# Substitutions in an antibody Fv directed at guanylate kinase

The target is guanylate kinase from Epsilonproteobacteria: MHNDFNLLILSGPSGAGKSTLTKYLQEKIPKTHFSLSTTTRKPREGEVDGLHYNFVSEEEFKQGIEKGQFLEWAIVHNHYYGTSKIPVEKALKEGKIVIFDIDVQGHEILKKHYPNACSVFISTKNQEILKERLLLRGTDSKETIEKRLINAYKEMQCLESFDYLIINEDLEKSKEIILSIAKTLVHRLKAFNFEKICKAWKNETL

The starting Fv, numbered sequentially along each chain, is: VH: EVQLVESGGGLVQPGGSLRLSCAASGFTVRLYIMHWVRQAPGKGLEWVASILRLMGVTYYADSVKGRFTISADTSKNTAYLQMNSLRAEDTAVYYCARRKRWYFDYWGQGTLVTVSS VL: DIQMTQSPSSLSASVGDRVTITCRASQRVDGNLYLAWYQQKPGKAPKLLIYSAIFPASGVPSRFSGSRSGTDFTLTISSLQPEDFATYYCQQDSIDNPPTFGQGTKVEIK

All structures and binding effects described here are computed, not measured.

## Round 1: heavy-chain Met55→Phe + light-chain Asn97→Tyr

Heavy-chain Met55, in CDR-H2, rests on the target's Leu149, Ile150 and Tyr153, while light-chain Asn97 has no lasting contact. Predicted affinity rises, and this variant becomes the baseline. Phe55 covers the same helical patch, and heavy-chain Val57 and Tyr59 gain contacts with target Glu146. A rigid ring plausibly suits this hydrophobic surface, although an indirect contribution from Tyr97, which stays clear of the target, cannot be excluded.

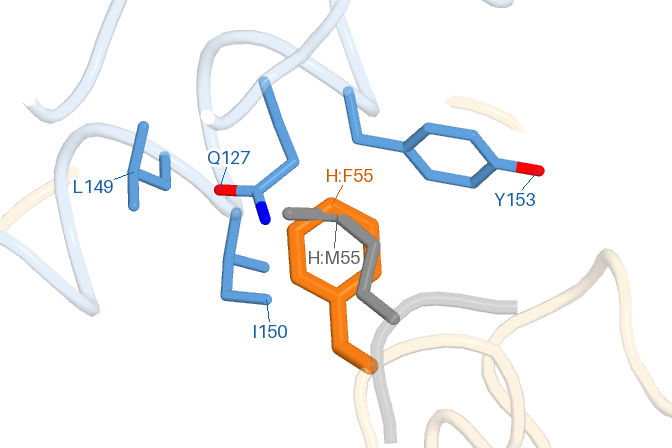
Heavy-chain Met55→Phe, with the old side chain gray, the new one orange and target Gln127, Leu149, Ile150 and Tyr153 blue. In every panel, a dashed line is a polar contact in that particular model; the text counts only contacts that most of the models share.

## Round 2: heavy-chain Trp102→Phe + light-chain Tyr34→Arg + light-chain Asp93→Glu

Heavy-chain Trp102, in CDR-H3, lies against target Val104, Lys154, Glu155 and Cys158 and hydrogen-bonds to Asn151. Light-chain Tyr34 touches target Gln105, and light-chain Asp93 forms a salt bridge with Lys154. Predicted binding is greatly reduced, and the baseline stands. The model cannot place the variant reliably, so its contacts offer no explanation.

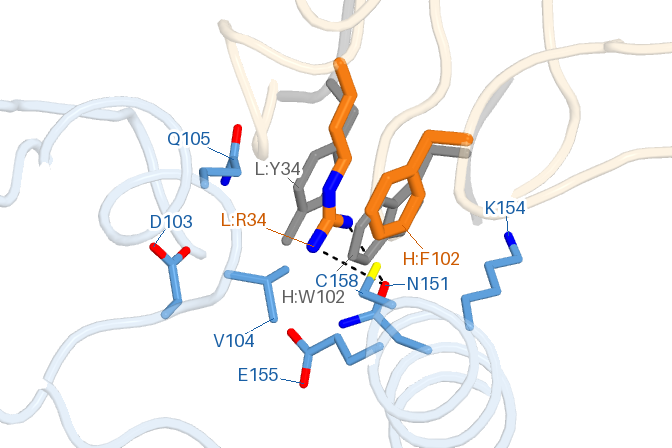
Heavy-chain Trp102→Phe and light-chain Tyr34→Arg near target Val104, Gln105, Asn151, Lys154 and Glu155.

## Round 3: heavy-chain Lys100→Met + heavy-chain Arg101→Tyr + light-chain Leu33→Tyr

Heavy-chain Lys100 and Arg101 form salt bridges with target Glu160 and Glu108, respectively, and Arg101 also contacts Gln157 and Cys158. Light-chain Leu33 grazes target Gln105. The combination is expected to hurt severely and is discarded. No dependable complex emerges; removing both positive charges opposite the target's glutamates is a possible cause.

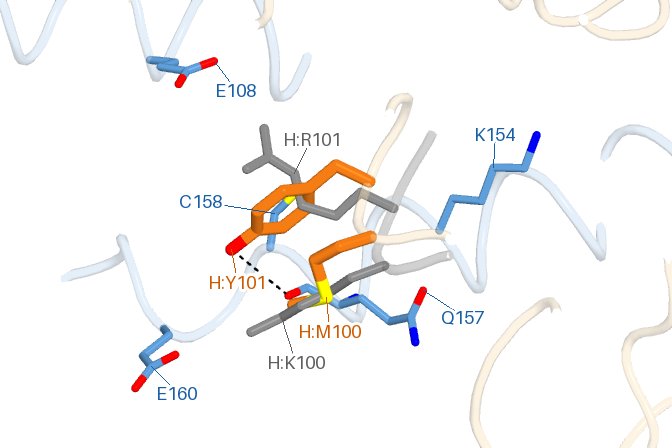
Heavy-chain Lys100→Met and Arg101→Tyr near target Glu108, Gln157, Cys158 and Glu160.

## Round 4: heavy-chain Leu54→Ile + heavy-chain Tyr59→Arg + light-chain Arg28→Leu

Heavy-chain Leu54 leans on target Tyr153, and heavy-chain Tyr59 hydrogen-bonds to Glu146. Light-chain Arg28 pairs with target Glu58 near Lys62, touches Ile75 and Tyr80, and bonds to the Asn78 backbone. By the model, this variant is far less likely to bind, so it is dropped. Its placement is uncertain. Leucine cannot reproduce the polar bonds of Arg28, but either heavy-chain substitution could also be responsible.

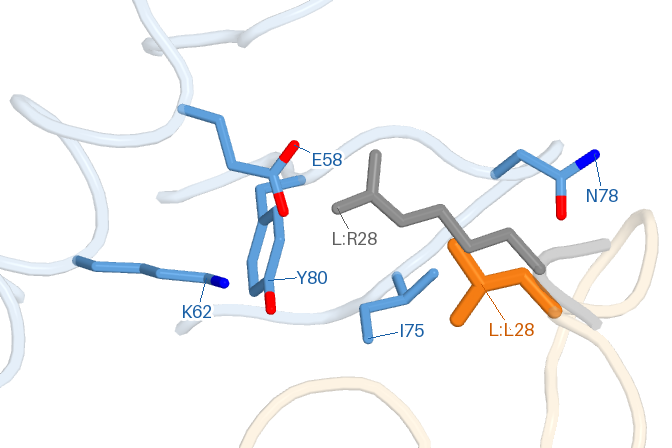
Light-chain Arg28→Leu near target Glu58, Lys62, Ile75, Asn78 and Tyr80.

## Round 5: heavy-chain Arg101→Lys + heavy-chain Trp102→Phe

These neighbours in CDR-H3 together reach target Val104, Glu108 and the helix from Asn151 to Cys158. Predicted affinity falls sharply, leaving the baseline in place. Charge and aromatic character are both preserved, yet the model finds no convincing arrangement. The smaller side chains may fit poorly in these particular surroundings.

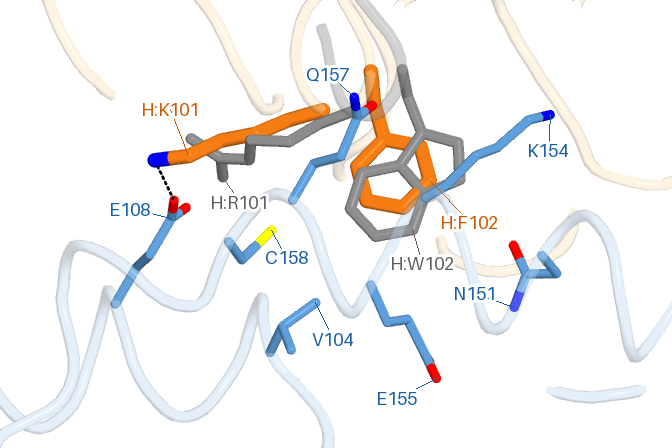
Heavy-chain Arg101→Lys and Trp102→Phe near target Val104, Glu108, Lys154, Gln157 and Cys158.

## Round 6: heavy-chain Leu31→Ile + heavy-chain Arg101→Gly + light-chain Ile54→Met

The backbone of heavy-chain Leu31 hydrogen-bonds to target Tyr153 and Gln157, heavy-chain Arg101 contacts Glu108, Gln157 and Cys158, and light-chain Ile54 brushes Ile109. The set is expected to reduce affinity and is not kept. Ile31 retains only the Tyr153 bond, Gly101 hardly reaches the target, and Met54 makes no stable contact. CDR-H2 also loses contacts with target Glu146 and Leu149. Removing the side chain at 101 may loosen the hold along this helix.

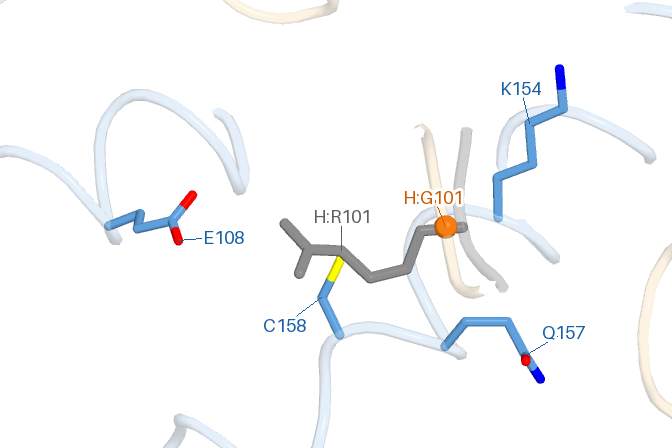
Heavy-chain Arg101→Gly near target Glu108, Lys154, Gln157 and Cys158.

## Round 7: heavy-chain Arg99→Gln + light-chain Tyr34→Arg + light-chain Ile54→Met

Heavy-chain Arg99 sits close to the similarly charged target Lys154. Light-chain Tyr34 rests on target Gln105, and light-chain Ile54 just reaches Ile109. Predicted binding is improved, and all three substitutions enter the baseline. Gln99 removes a likely repulsion, Arg34 forms a salt bridge with target Glu155, and Met54 settles against Ile109. Light-chain Asn32 and Arg68 gain contacts with target Ile75 and Trp73, while heavy-chain Trp102 loses its Asn151 bond. Better charge matching may contribute, though no substitution is isolated.

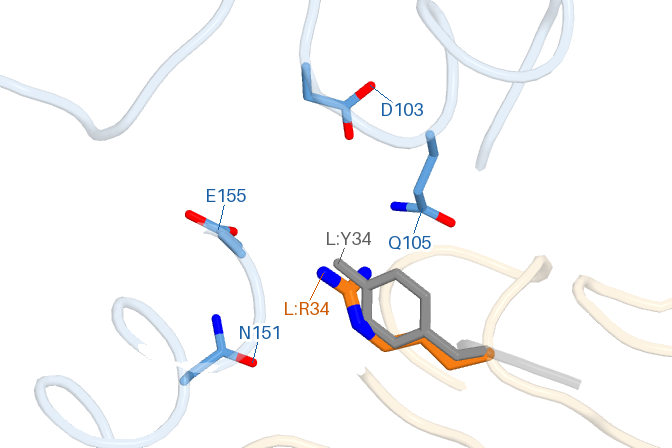
Light-chain Tyr34→Arg near target Asp103, Gln105, Asn151 and Glu155.

## Round 8: heavy-chain Tyr32→Leu + light-chain Val29→Thr

Heavy-chain Tyr32 and light-chain Val29 only skim target Gln157 and Ile75, respectively. Predicted binding is essentially unchanged, and the baseline is retained. The replacements are equally peripheral, which probably explains the tolerance, although heavy-chain Trp102 and light-chain Asp96 lose contacts with target Lys154 and Lys147, respectively.

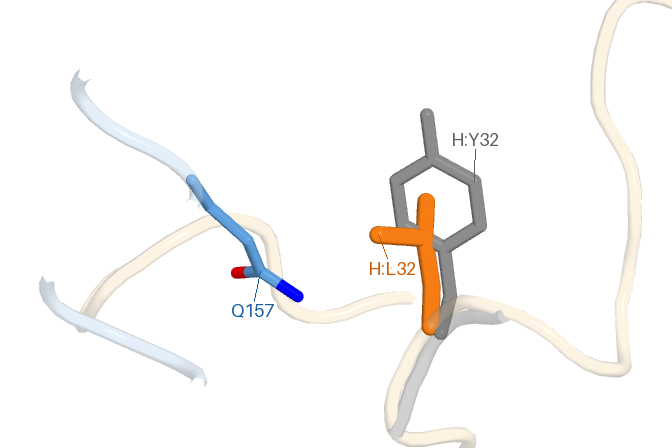
Heavy-chain Tyr32→Leu beside target Gln157.

## Round 9: heavy-chain Lys100→Arg + light-chain Phe55→Tyr

Heavy-chain Lys100 pairs with target Glu160, and light-chain Phe55, in CDR-L2, lies across Glu108, Ile109 and Lys112. Predicted affinity holds about level, and neither substitution is adopted. Arg100 preserves the salt bridge, while Tyr55 still covers target Glu108 and Lys112, though not Ile109. Keeping the charge and the ring appears sufficient here.

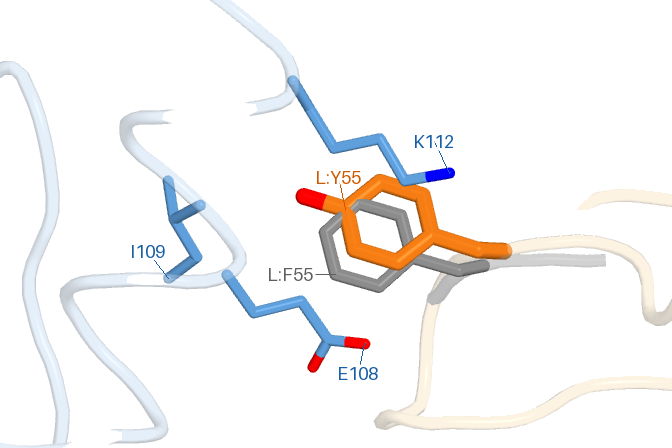
Light-chain Phe55→Tyr near target Glu108, Ile109 and Lys112.

## Round 10: heavy-chain Leu52→Lys + heavy-chain Phe55→Met + heavy-chain Trp102→Asp

Heavy-chain Leu52 and Phe55 share target Ile150 and Tyr153, with Phe55 extending to Leu149. Heavy-chain Trp102 covers target Val104, Lys154, Glu155 and Cys158. The substitutions are expected to reduce affinity greatly and are rejected. No trustworthy structure results, but placing charges at two sites of nonpolar packing is probably costly, especially with Asp102 near target Glu155.

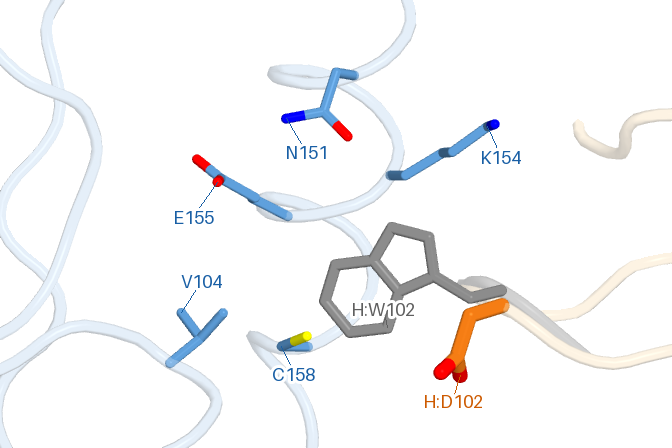
Heavy-chain Trp102→Asp, laid onto the baseline's pose, near target Val104, Asn151, Lys154, Glu155 and Cys158.

## Round 11: heavy-chain Arg30→Ser + heavy-chain Ile33→Phe + light-chain Arg34→Tyr

Heavy-chain Arg30 has no persistent contact, heavy-chain Ile33 touches target Lys154, and light-chain Arg34 pairs with Glu155. The variant is about as likely to bind, by the model, and the baseline stays. Ser30 remains unengaged, Phe33 adds target Ile150, and Tyr34 returns to Gln105. Heavy-chain Trp102 regains its Asn151 bond, but heavy-chain Leu52, heavy-chain Tyr59 and light-chain Gly31 lose contacts. These changes may cancel, and the Glu155 salt bridge seems dispensable.

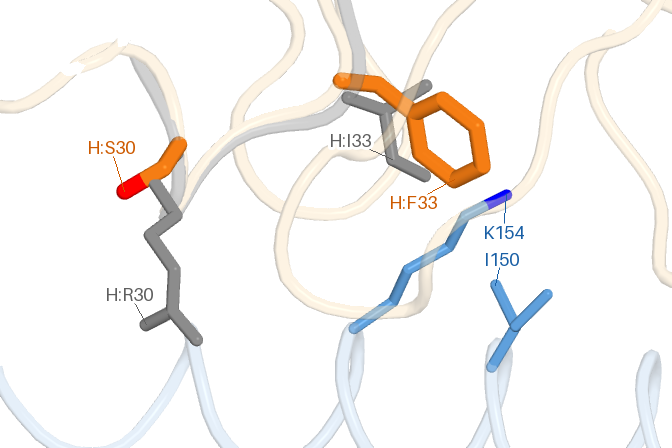
Heavy-chain Ile33→Phe and Arg30→Ser, shown with target Ile150 and Lys154.

## Round 12: light-chain Phe55→Ile + light-chain Asp93→Asn

Light-chain Phe55 spans target Glu108, Ile109 and Lys112, and light-chain Asp93, in CDR-L3, pairs with Lys154. Predicted affinity falls steeply, so the pair is set aside. Ile55 touches only Glu108, and neutral Asn93 disengages. Heavy-chain Ile33, Leu52 and Val57 also lose packing. The missing ring and the missing charge are both plausible causes.

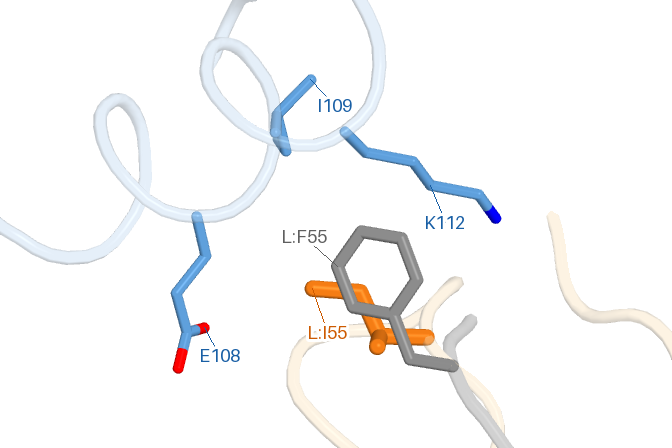
Light-chain Phe55→Ile near target Glu108, Ile109 and Lys112.

## Round 13: heavy-chain Gln99→Glu + light-chain Val29→Tyr + light-chain Phe55→Arg

Heavy-chain Gln99 and light-chain Val29 make marginal contact with target Lys154 and Ile75, respectively, whereas light-chain Phe55 covers Glu108, Ile109 and Lys112. The combination is expected to hurt, and the baseline remains. Glu99 gains a salt bridge with Lys154 and Tyr29 stays peripheral, but Arg55 scarcely meets Glu108. Lost aromatic packing may outweigh the new ion pair.

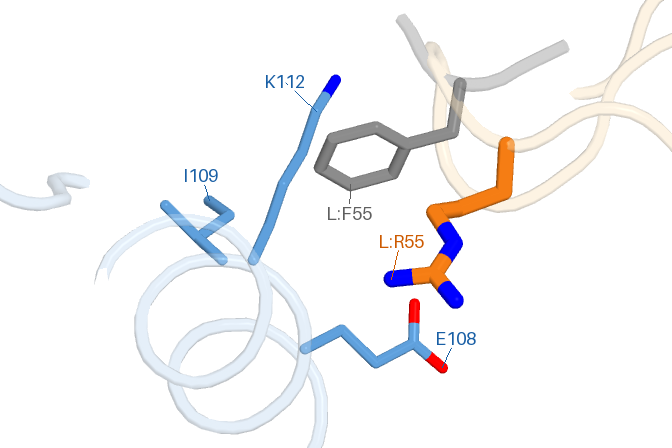
Light-chain Phe55→Arg near target Glu108, Ile109 and Lys112.

## Round 14: light-chain Leu33→Tyr + light-chain Arg34→Gln

In CDR-L1, Leu33 touches target Gln105 and Ile109, bonding to the former through its backbone, while Arg34 pairs with Glu155. Predicted binding is little changed, and the variant is not carried forward. Tyr33 keeps those contacts and extends to target Trp73 and Ala74, whereas Gln34 only grazes Gln105 and Asn151. The added packing may offset the lost salt bridge, or neither may matter much.

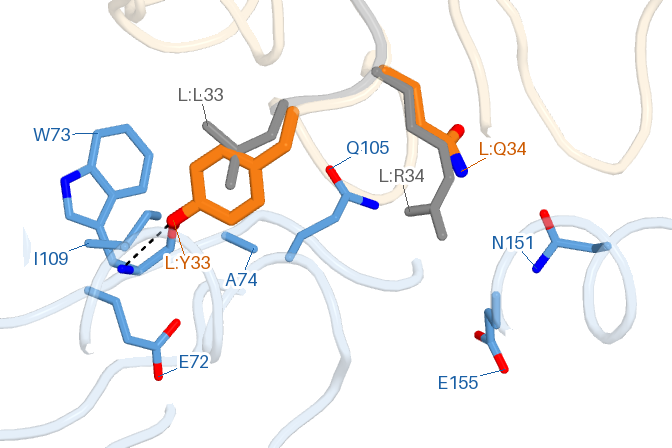
Light-chain Leu33→Tyr and Arg34→Gln near target Trp73, Ala74, Gln105, Ile109, Asn151 and Glu155.

## Round 15: heavy-chain Ile33→Glu + light-chain Ile95→Thr

Heavy-chain Ile33 rests against target Lys154, and light-chain Ile95 against Asn151. Predicted affinity falls, and both isoleucines stay. Glu33 forms a salt bridge with Lys154 and Thr95 shifts to target Lys147, while heavy-chain Leu52, Tyr59 and Trp102 lose contacts with Tyr153, Glu146 and Cys158, respectively. New polar bonds apparently fail to repay the disturbed packing.

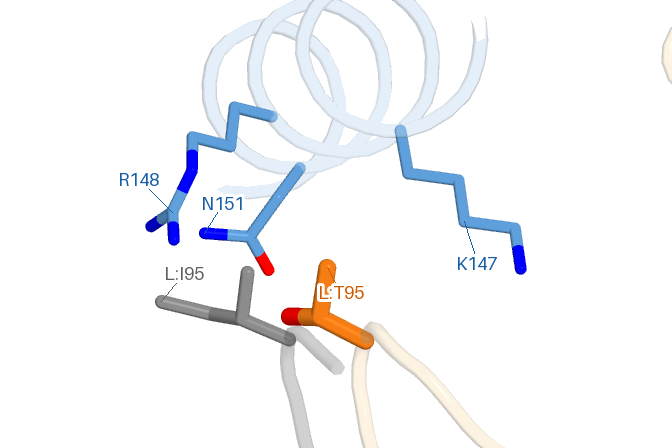
Light-chain Ile95→Thr near target Lys147, Arg148 and Asn151.

## Round 16: heavy-chain Arg101→Lys + heavy-chain Trp102→Phe + light-chain Asp93→Glu

Heavy-chain Arg101 contacts target Glu108, Gln157 and Cys158, heavy-chain Trp102 covers Val104, Lys154, Glu155 and Cys158, and light-chain Asp93 pairs with Lys154. The set is expected to enhance affinity and becomes the baseline. Lys101 gives up only the Glu108 salt bridge, Phe102 keeps the same packing, and the longer Glu93 lies against Lys154 as well as pairing with it. Each substitution appeared in a heavy predicted loss in round 2 or 5, so their effects seem to depend on one another or on the round 7 substitutions.

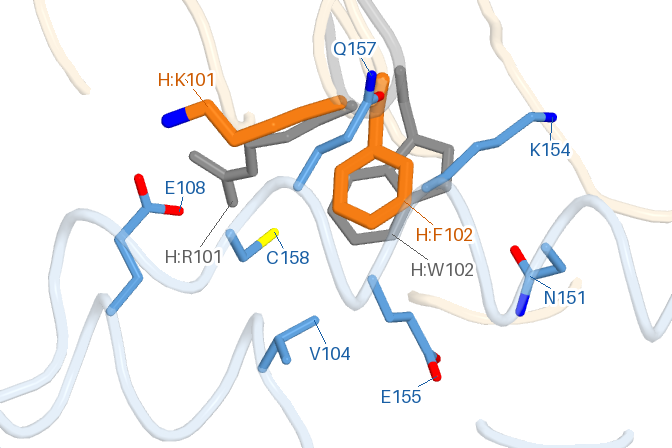
Heavy-chain Arg101→Lys and Trp102→Phe near target Val104, Glu108, Lys154, Gln157 and Cys158.

## The final design

The best design, from round 16, has a confidently modelled interface and far higher predicted affinity than the start. It carries heavy-chain Met55→Phe + Arg99→Gln + Arg101→Lys + Trp102→Phe and light-chain Tyr34→Arg + Ile54→Met + Asp93→Glu + Asn97→Tyr.

Its sequence is: VH: EVQLVESGGGLVQPGGSLRLSCAASGFTVRLYIMHWVRQAPGKGLEWVASILRLFGVTYYADSVKGRFTISADTSKNTAYLQMNSLRAEDTAVYYCARQKKFYFDYWGQGTLVTVSS VL: DIQMTQSPSSLSASVGDRVTITCRASQRVDGNLRLAWYQQKPGKAPKLLIYSAMFPASGVPSRFSGSRSGTDFTLTISSLQPEDFATYYCQQESIDYPPTFGQGTKVEIK

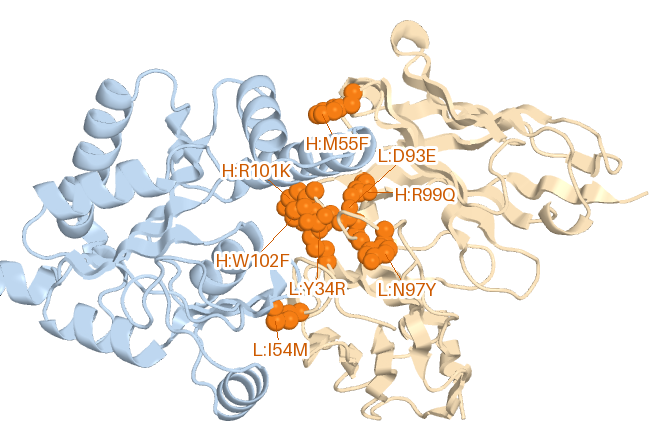
The final complex, with the target pale blue, the binder pale orange and the side chains that differ from the start as orange spheres.

## What the target asks of a binder

The predictions favor nonpolar coverage of the target helix bearing Leu149, Ile150, Tyr153 and Cys158. Heavy-chain Ile33, Leu52, Leu54 and Phe55 supply it, along with an aromatic ring at heavy-chain 102. A second ring, phenylalanine or tyrosine at light-chain 55, suits the surface around target Glu108 and Lys112.

Around this packing, the model favors matched charges. Target Lys154 suits an acid at light-chain 93 and, tentatively, a neutral residue at heavy-chain 99. Target Glu160 accepts lysine or arginine at heavy-chain 100, and heavy-chain 101 appears to need a long, preferably basic side chain against target Gln157 and Cys158. Light-chain Arg28 and heavy-chain Tyr59 retain their bonds to target Glu58 and Glu146. Light-chain 34 is more flexible: its arginine ends up contacting target Gln105 and Asn151 rather than Glu155.

The predictions disfavor variants that put charges at the packing positions, remove the light-chain 55 ring or neutralize light-chain 93, and extra salt bridges to target Lys154 do not rescue those that lose packing. Because every round combines substitutions, these preferences are inferences, and even conservative replacements need judging in the context of their neighbours.